The site on this DUF2958 domain-containing protein posed a mixed chemical problem. A binder had to cover aliphatic and aromatic side chains, accommodate the acidic residues among them, which are costly to strip of water, and find hydrogen-bonding partners for an exposed strand.

The target sequence was: MKIFTKEILDQLAANGAATRAAQNAGQREPDHVPVVKVFNPYGDATWLLTESDPAEPDRLYGLCDLGMGEPELGYVARSEMESVRVNIGGHGLPLERDLYWSTEEPLSVHTERARQARRIMS

The starting binder, a nanobody, was: DVQLVESGGGLVQPGGSLRLSCAASGFTFSLKAMGWFRQAPGKEREFIGAIISKKGEEFYAVSEWGRFTISRDNSKNTLYLQMNSLRPEDTAVYYCAASIRSAAFFSRIWDYWGQGTLVTVSS

Here is the predicted structure of the unmutated complex.
């Protein structure tokens, strides 16, 4: 199962382009709605991702939570997310995309809620 | 401040095994993750694997799955890397790293680094 479908990658790129355009115009950056939720199904690690960098498409941005009480905004490498394996009883299992997850709330709302709860609440 | 000290590197024949250690000290807060990286001559530093501290979740680069095992002894604040079935291409300087931030984990930017220990695999 793919973590990042073509549709997801296209949306991440469109969001990144919009952010870059706002930066170039000296305007306020958009507060994008997260496109995809990635998680460790056998642990607490969760990511809500909004955009990819037009200059470095492997660099994704979003809300990152390792399940240790301090969710925070930052960058992750798509290639590393796709290439890691989680050790479950001697089996190397991939990270997963939450297939039925969606949201209409922007990243800033998710971030504030997560900071108060000390974990991503989605 | 946090110090990470690697040990256990050396010369080993192809097919051999080696166990690296990383002693962590000087911290007053919980490290979120500890991990191993390596850098071969002329190559970029590459991720091997990591443990997230409280639950002990283990992440490995898919290329190293099956040969390398990361473990941690919390009573000694020591991270280990067990390397089996070593090959000449595993020759590199091996680095221990630690992170105090969730966002740094997959960003290739970790907060603390050791000085490295050299592993040479050659017949």
């Amino acid at each position: 199962m793919k973590i990042f479908t073509k549709e997801i990658l296209d949306q991440l790129a469109a969001n990144g382009a919009a952010t870059r355009a706002a930066q170039n115009a000296g305007q306020r950056e958009p507060d994008h709605v997260p496109v995809v939720k990635v998680f460790n199904p056998y642990g607490d690690a969760t990511w809500l991702l909004t955009e990819s960098d037009p200059a470095e498409p492997d660099r994704l941005y979003g809300l990152c939570d390792l399940g240790m009480g301090e969710p925070e905004l930052g960058y992750v490498a798509r290639s590393e997310m796709e290439s890691v394996r989680v050790n479950i009883g001697g089996h190397g299992l991939p990270l997963e995309r939450d297939l039925y997850w969606s949201t209409e709330e922007p990243l800033s709302v998710h971030t504030e809620r997560a900071r108060q709860a000390r974990r991503i609440m989605s | 401040d946090v110090q990470l000290v690697e040990s256990g590197g050396g010369l080993v024949q192809p097919g051999g095994s080696l166990r690296l250690s990383c002693a962590a000290s000087g911290f007053t807060f919980s490290l979120k993750a500890m991990g191993w990286f390596r850098q071969a001559p002329g190559k970029e530093r590459e991720f091997i694997g990591a443990i997230i501290s409280k639950k002990g979740e283990e992440f490995y680069a898919v290329s190293e799955w099956g040969r390398f095992t990361i473990s941690r002894d919390n009573s000694k604040n020591t991270l280990y890397l067990q390397m089996n079935s070593l090959r000449p291409e595993d020759t590199a300087v091996y680095y221990c790293a630690a992170s105090i931030r969730s966002a740094a984990f997959f960003s290739r930017i970790w907060d603390y680094w050791g000085q490295g220990t050299l592993v040479t695999v050659s017949s």

Numbering runs sequentially along each chain and follows no antibody scheme. Every structure and every effect on binding described here came from computation, with nothing measured experimentally.

In the starting model, binder Glu58, Tyr60 and Val62 paired their backbone with that of target Asn87, Arg85 and Ser83, respectively. CDR3 lay across target Leu66, Glu72 and the hydrophobic patch around Trp47. Each candidate was made from, and compared with, the template, meaning the best design up to that point.

The first candidate changed CDR3 phenylalanine 106 to isoleucine, and the predicted effect was negative. Phe106 had nestled among target Trp47, Val76, Glu80, Met81, Val84 and Leu95. Isoleucine kept the backbone hydrogen bond with target Ala77 but no longer reached Val84 or Leu95, suggesting that it underfilled the pocket.

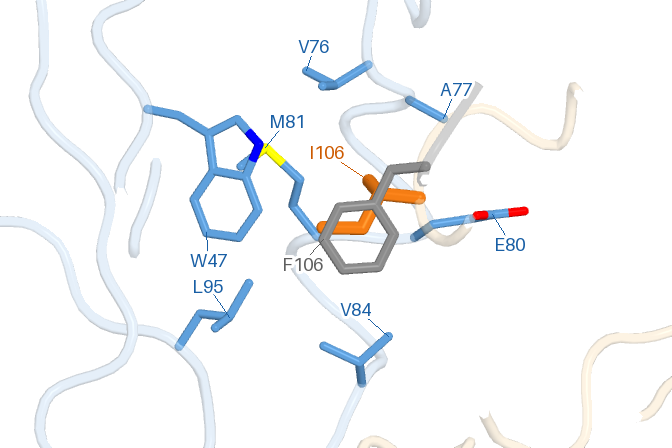
Binder phenylalanine 106 (gray) to isoleucine (orange), with target residues including Trp47, Val84 and Leu95 in blue. The close-ups each come from a single predicted structure, whose polar contacts are dashed; the description keeps to bonds found in a majority of the models.

Changing the neighbouring phenylalanine 105 to tyrosine had a strongly negative predicted effect. Phe105 had rested against target Leu66, whereas the tyrosine candidate could not be placed reliably. The added hydroxyl may have lacked room or a polar partner.

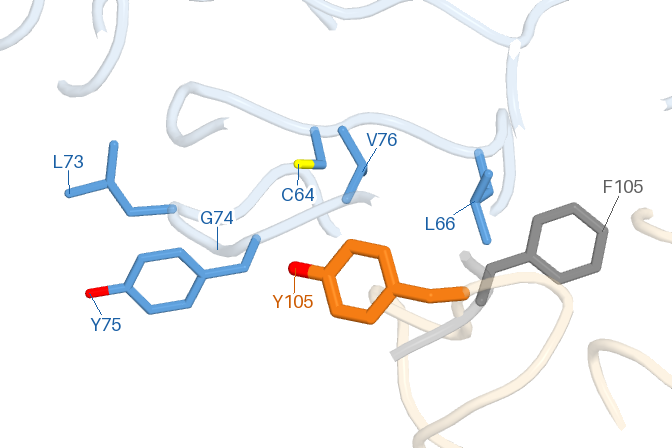
Binder phenylalanine 105 to tyrosine, with target Cys64, Leu66 and Leu73 through Val76.

For arginine 101 to tyrosine, also in CDR3, the predicted effect was negative. Arginine had lain along target Glu72. Tyrosine only grazed it, and binder Ala103 lost its packing there too. A flexible, positive side chain probably suited this acidic surface better than a neutral ring.

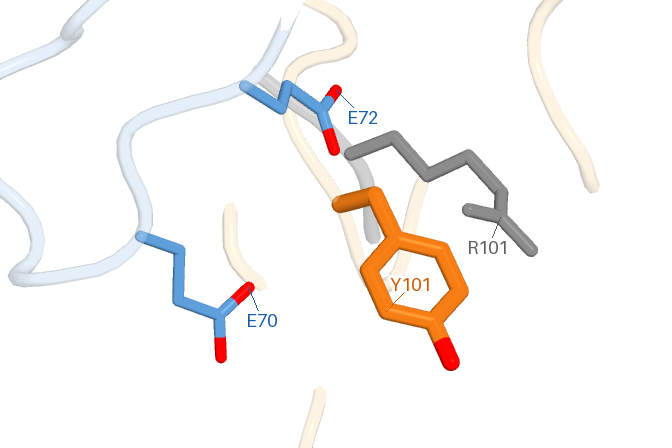
Binder arginine 101 to tyrosine, with target Glu70 and Glu72.

The substitution of binder phenylalanine 106 to histidine was strongly negative in the prediction. Where phenylalanine had filled the pocket beside target Trp47 and Met81, histidine left the binding arrangement uncertain. Its smaller, polar ring was presumably a poor match for those hydrophobic walls.

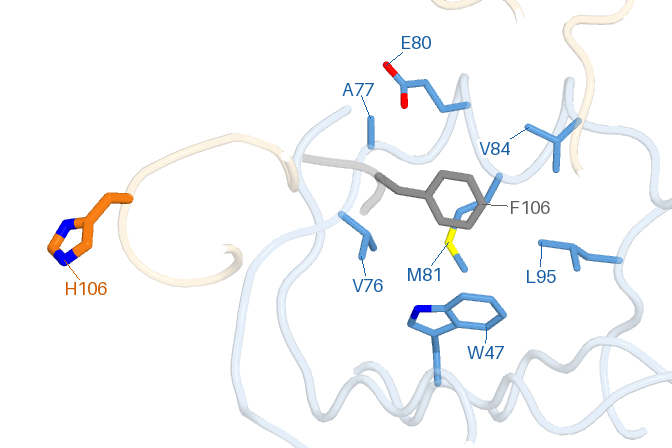
Binder phenylalanine 106 to histidine, overlaid on the template's pose, with target residues including Trp47, Val76 and Met81.

In CDR2, isoleucine 52 to tryptophan had a negative predicted effect. Isoleucine had fitted against target Leu66 and Met68, and no dependable complex emerged with tryptophan. The indole may have been too bulky for that space.

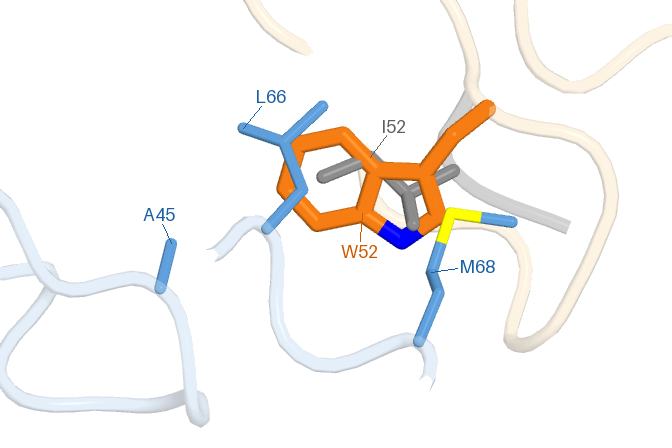
Binder isoleucine 52 to tryptophan, with target Ala45, Leu66 and Met68.

With binder arginine 101 to proline, the predicted effect was strongly negative. The template's contact with target Glu72 gave way to a model too uncertain to interpret. Proline removes the charge and restricts the backbone, so it may have distorted CDR3 as well.

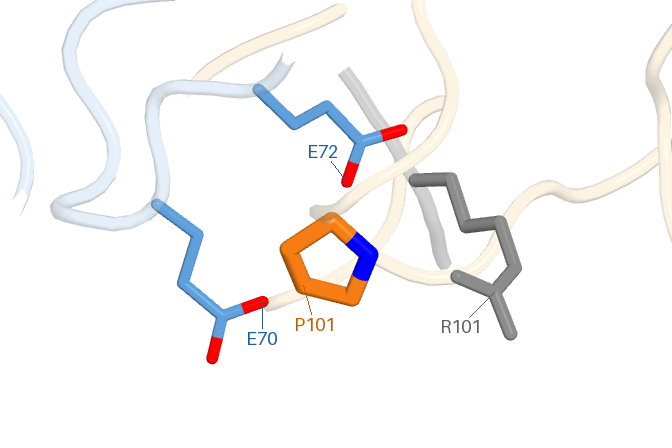
Binder arginine 101 to proline, overlaid on the template's pose, with target Glu70 and Glu72.

Changing binder phenylalanine 105 to leucine had a strongly positive predicted effect, and this candidate became the template. Leucine preserved the contact with target Leu66. Elsewhere, binder Lys54 met target Met68, while binder Phe47 and Ser102 lost their packing against target Val84 and Leu66, respectively. Taken with the tyrosine result, this suggested that a compact aliphatic group fitted better than a ring, although the contacts alone did not explain so large a gain.

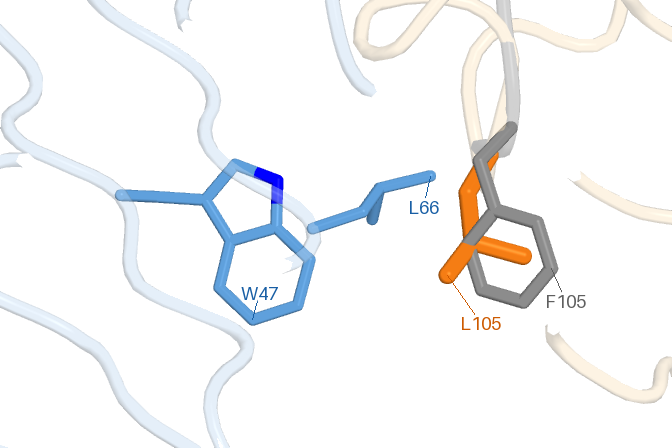
Binder phenylalanine 105 to leucine, with target Trp47 and Leu66.

Serine 107 to arginine, further along CDR3, gave a strongly negative predicted effect. Serine had only brushed target Tyr75 and Val76, yet with arginine the nanobody had no trustworthy placement. Light contact need not mean spare room, and the long side chain may not have fitted.

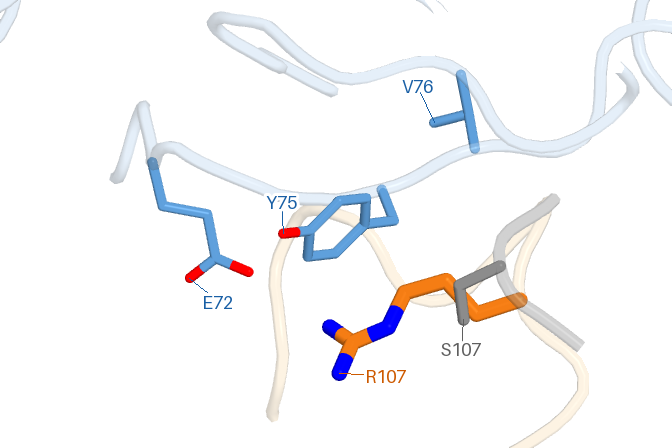
Binder serine 107 to arginine, with target Glu72, Tyr75 and Val76.

For CDR3 isoleucine 100 to serine, the predicted effect was positive, and the substitution joined Leu105 in the template. Neither residue made a persistent contact with the target. Binder Lys55 gained packing against target Gly67, and binder Arg108 lost its packing against target Glu80, though their salt bridge remained. The benefit was probably indirect, perhaps through the shape of the loop.

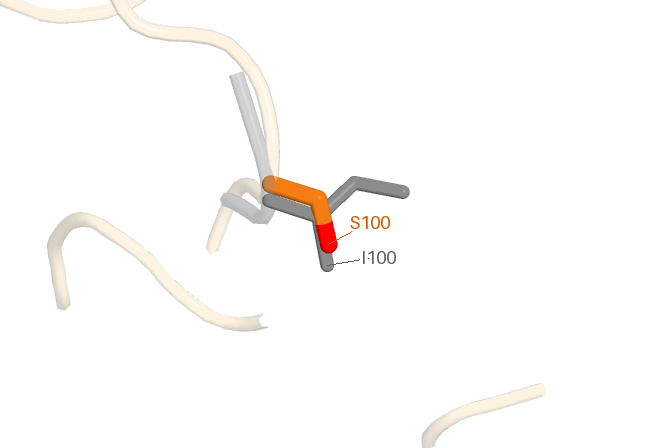
Binder isoleucine 100 to serine, with no target residue near enough to draw.

The predicted effect of CDR3 arginine 108 to asparagine was negative. In the template, arginine formed salt bridges with target Asp58 and Glu80, hydrogen-bonded to Ser79 and leaned on Ala77. Asparagine merely skimmed target Glu56, and binder Phe47 lost contact with target Glu80. The short, neutral amide apparently lacked the reach and charge for this acidic corner.

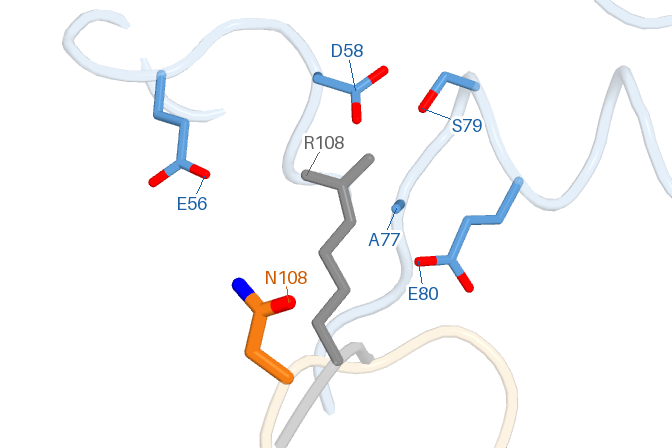
Binder arginine 108 to asparagine, with target Glu56, Asp58, Ala77, Ser79 and Glu80.

In CDR2, serine 53 to leucine had a positive predicted effect and was carried forward with Ser100 and Leu105. Serine had been in marginal contact with target Met68, and leucine had no consistent target partner. Binder Lys55 lost its packing against target Gly67, while a close approach between binder Glu57 and target Asp44 disappeared. Relief of that like-charge repulsion may have helped, but leucine's own contacts offered no explanation.

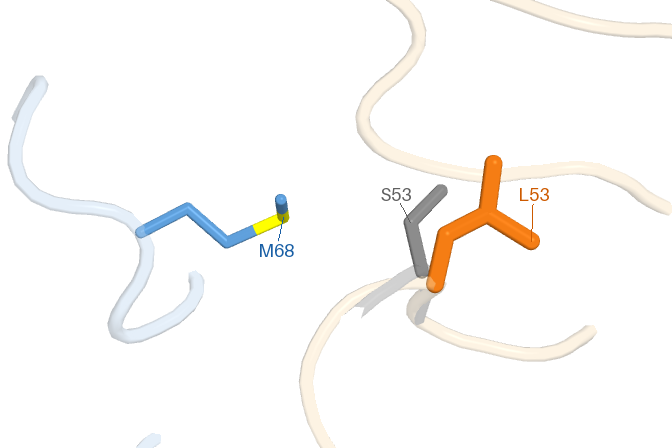
Binder serine 53 to leucine, with target Met68.

A candidate changing CDR3 serine 102 to arginine showed a strongly negative predicted effect. Serine had hydrogen-bonded to the backbone of target Glu70 and used its own backbone to bond with target Glu72. Arginine yielded no reliable arrangement despite the nearby acids, suggesting that close fit mattered more here than complementary charge.

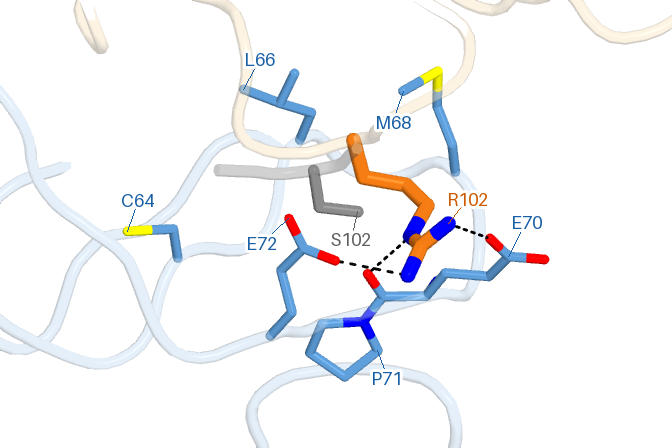
Binder serine 102 to arginine, with target residues including Leu66, Glu70 and Glu72.

Next door, alanine 103 to serine was essentially neutral in the prediction, so the template kept alanine. Both residues sat against target Cys64 and Glu72 and made a backbone hydrogen bond to the latter. Serine added a side-chain bond to Glu72, and binder Ser102 gained packing there. The cost of desolvating the hydroxyl may have cancelled those gains.

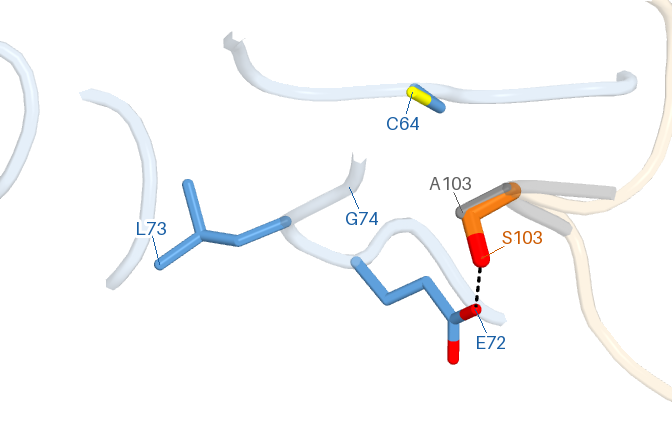
Binder alanine 103 to serine, with target Cys64 and Glu72 through Gly74.

Changing CDR2 glutamate 57 to histidine produced a negative predicted effect. Glutamate had hydrogen-bonded to target Asn40 and the backbone of Asp44 while touching Gly43. Histidine retained only the Gly43 contact. A new hydrogen bond from binder Lys55 to the backbone of target Gly67 seemingly did not make up for the carboxylate's lost bonds.

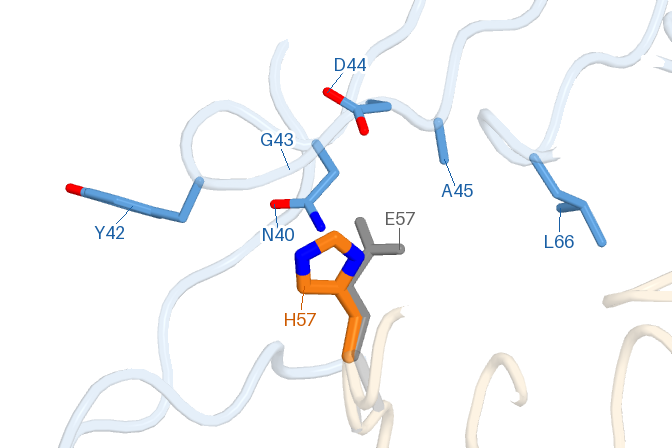
Binder glutamate 57 to histidine, with target residues including Asn40, Gly43 and Asp44.

For binder alanine 103 to leucine, the predicted effect was negative. Leucine reached beyond target Cys64 and Glu72 to Leu73 and Gly74, and binder Arg101 gained a salt bridge with Glu72. However, position 103 lost its backbone hydrogen bond to Glu72, and binder Phe47 and Arg108 lost packing against target Glu80 and Ala77, respectively. The extra bulk probably nudged the loop out of its seat.

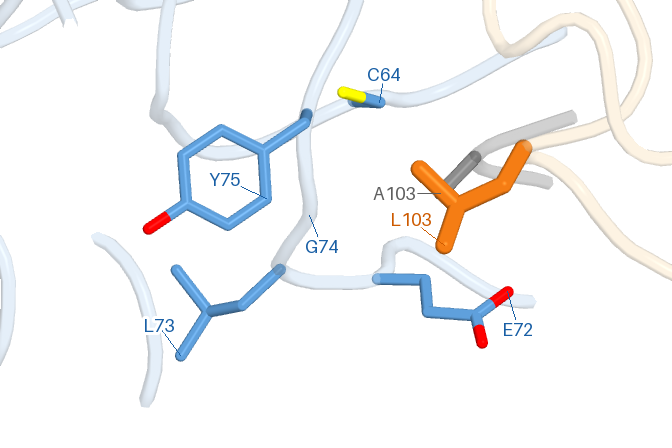
Binder alanine 103 to leucine, with target Cys64 and Glu72 through Tyr75.

Threonine 28 to isoleucine, in CDR1, left predicted binding about the same and was not retained. Neither side chain engaged the target consistently, as expected for a position outside the interface.

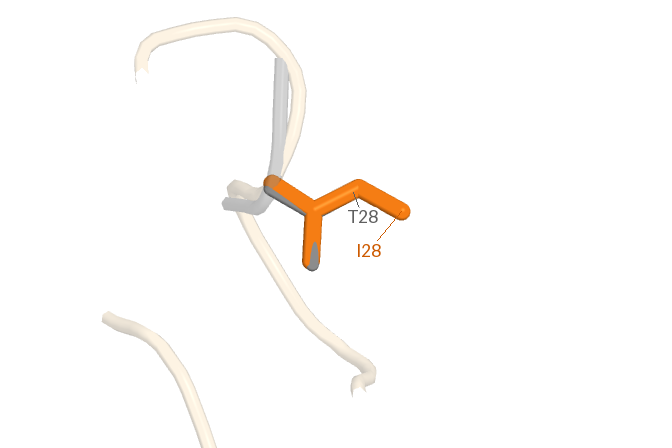
Binder threonine 28 to isoleucine, with no target residue within drawing range.

The predicted effect of binder alanine 103 to histidine was strongly negative. The ring still touched target Cys64 and Glu72 and also reached Gly74, but the backbone hydrogen bond to Glu72 was gone. Alanine and serine had both allowed that bond, whereas leucine and histidine had not, which pointed to a size limit.

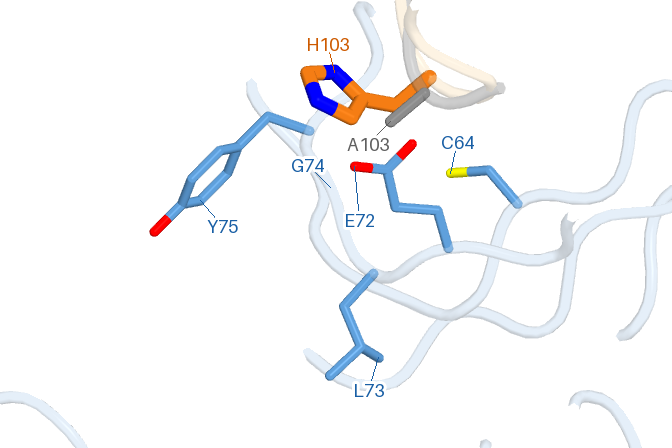
Binder alanine 103 to histidine, with target Cys64 and Glu72 through Tyr75.

Changing binder serine 107 to threonine had a strongly negative predicted effect. Serine lightly touched target Tyr75, Val76, Ala77 and Glu80 in this template, while threonine grazed only Tyr75 and Glu80. Binder Ala103 lost its backbone bond to target Glu72, and binder Phe47 and Arg108 lost packing against target Glu80 and Ala77, respectively. A single added methyl group seemed to disturb the wider loop, consistent with the poor tolerance of arginine here.

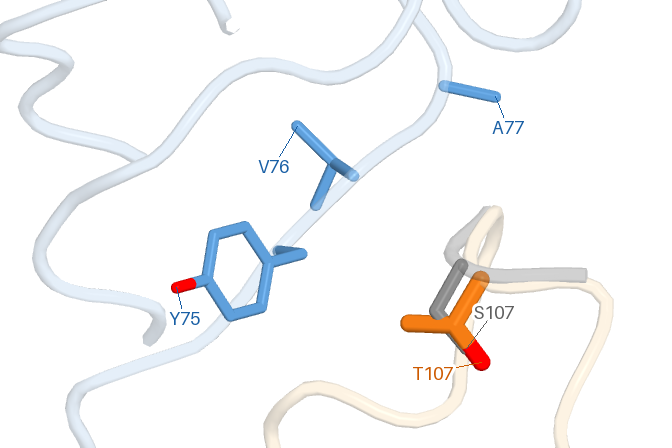
Binder serine 107 to threonine, with target Tyr75, Val76 and Ala77.

The best design of the series combined serine 53 to leucine, isoleucine 100 to serine and phenylalanine 105 to leucine. Relative to the start, the predicted effect was strongly positive, and the interface was modelled with confidence.

Its sequence was: DVQLVESGGGLVQPGGSLRLSCAASGFTFSLKAMGWFRQAPGKEREFIGAIILKKGEEFYAVSEWGRFTISRDNSKNTLYLQMNSLRPEDTAVYYCAASSRSAALFSRIWDYWGQGTLVTVSS

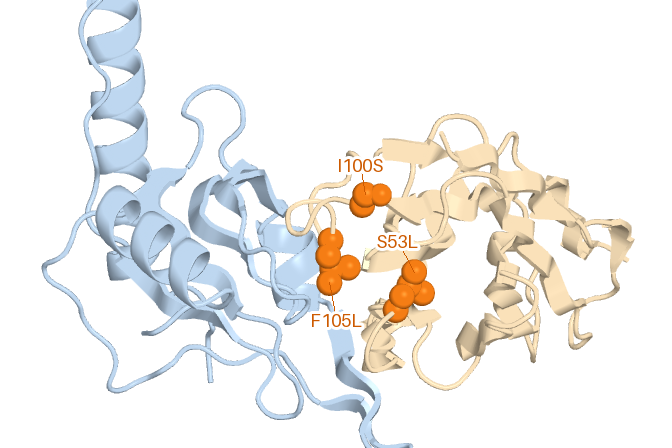
The whole final complex, with the target pale blue, the binder pale orange and the substituted binder side chains Leu53, Ser100 and Leu105 as orange spheres.

The predictions favored a binder with closely fitted hydrophobic side chains: phenylalanine at 106 for the pocket lined by target Trp47, Val84 and Leu95, leucine at 105 against target Leu66, and isoleucine at 52 beside target Leu66 and Met68. Around these, they favored arginine at 101 by target Glu72, arginine at 108 by target Asp58 and Glu80, and glutamate at 57 to bond with target Asn40 and the Asp44 backbone. Leu53 and Ser100 were preferred without steady target contacts of their own. The backbone pairing of binder residues 58, 60 and 62, the packing of binder Trp65, and the salt bridges from binder Lys32 and Lys55 to target Glu70 and Asp44 persisted, though no substitution tested them.

Within CDR3, the predictions also favored small residues, namely serine at 102 and 107 and alanine or serine at 103, apparently to keep the loop's backbone within bonding distance of target Glu72. They disfavored added bulk at those positions or at 52, aromatic rings at 105, a smaller or more polar group at 106, and neutral replacements for either arginine, especially proline at 101.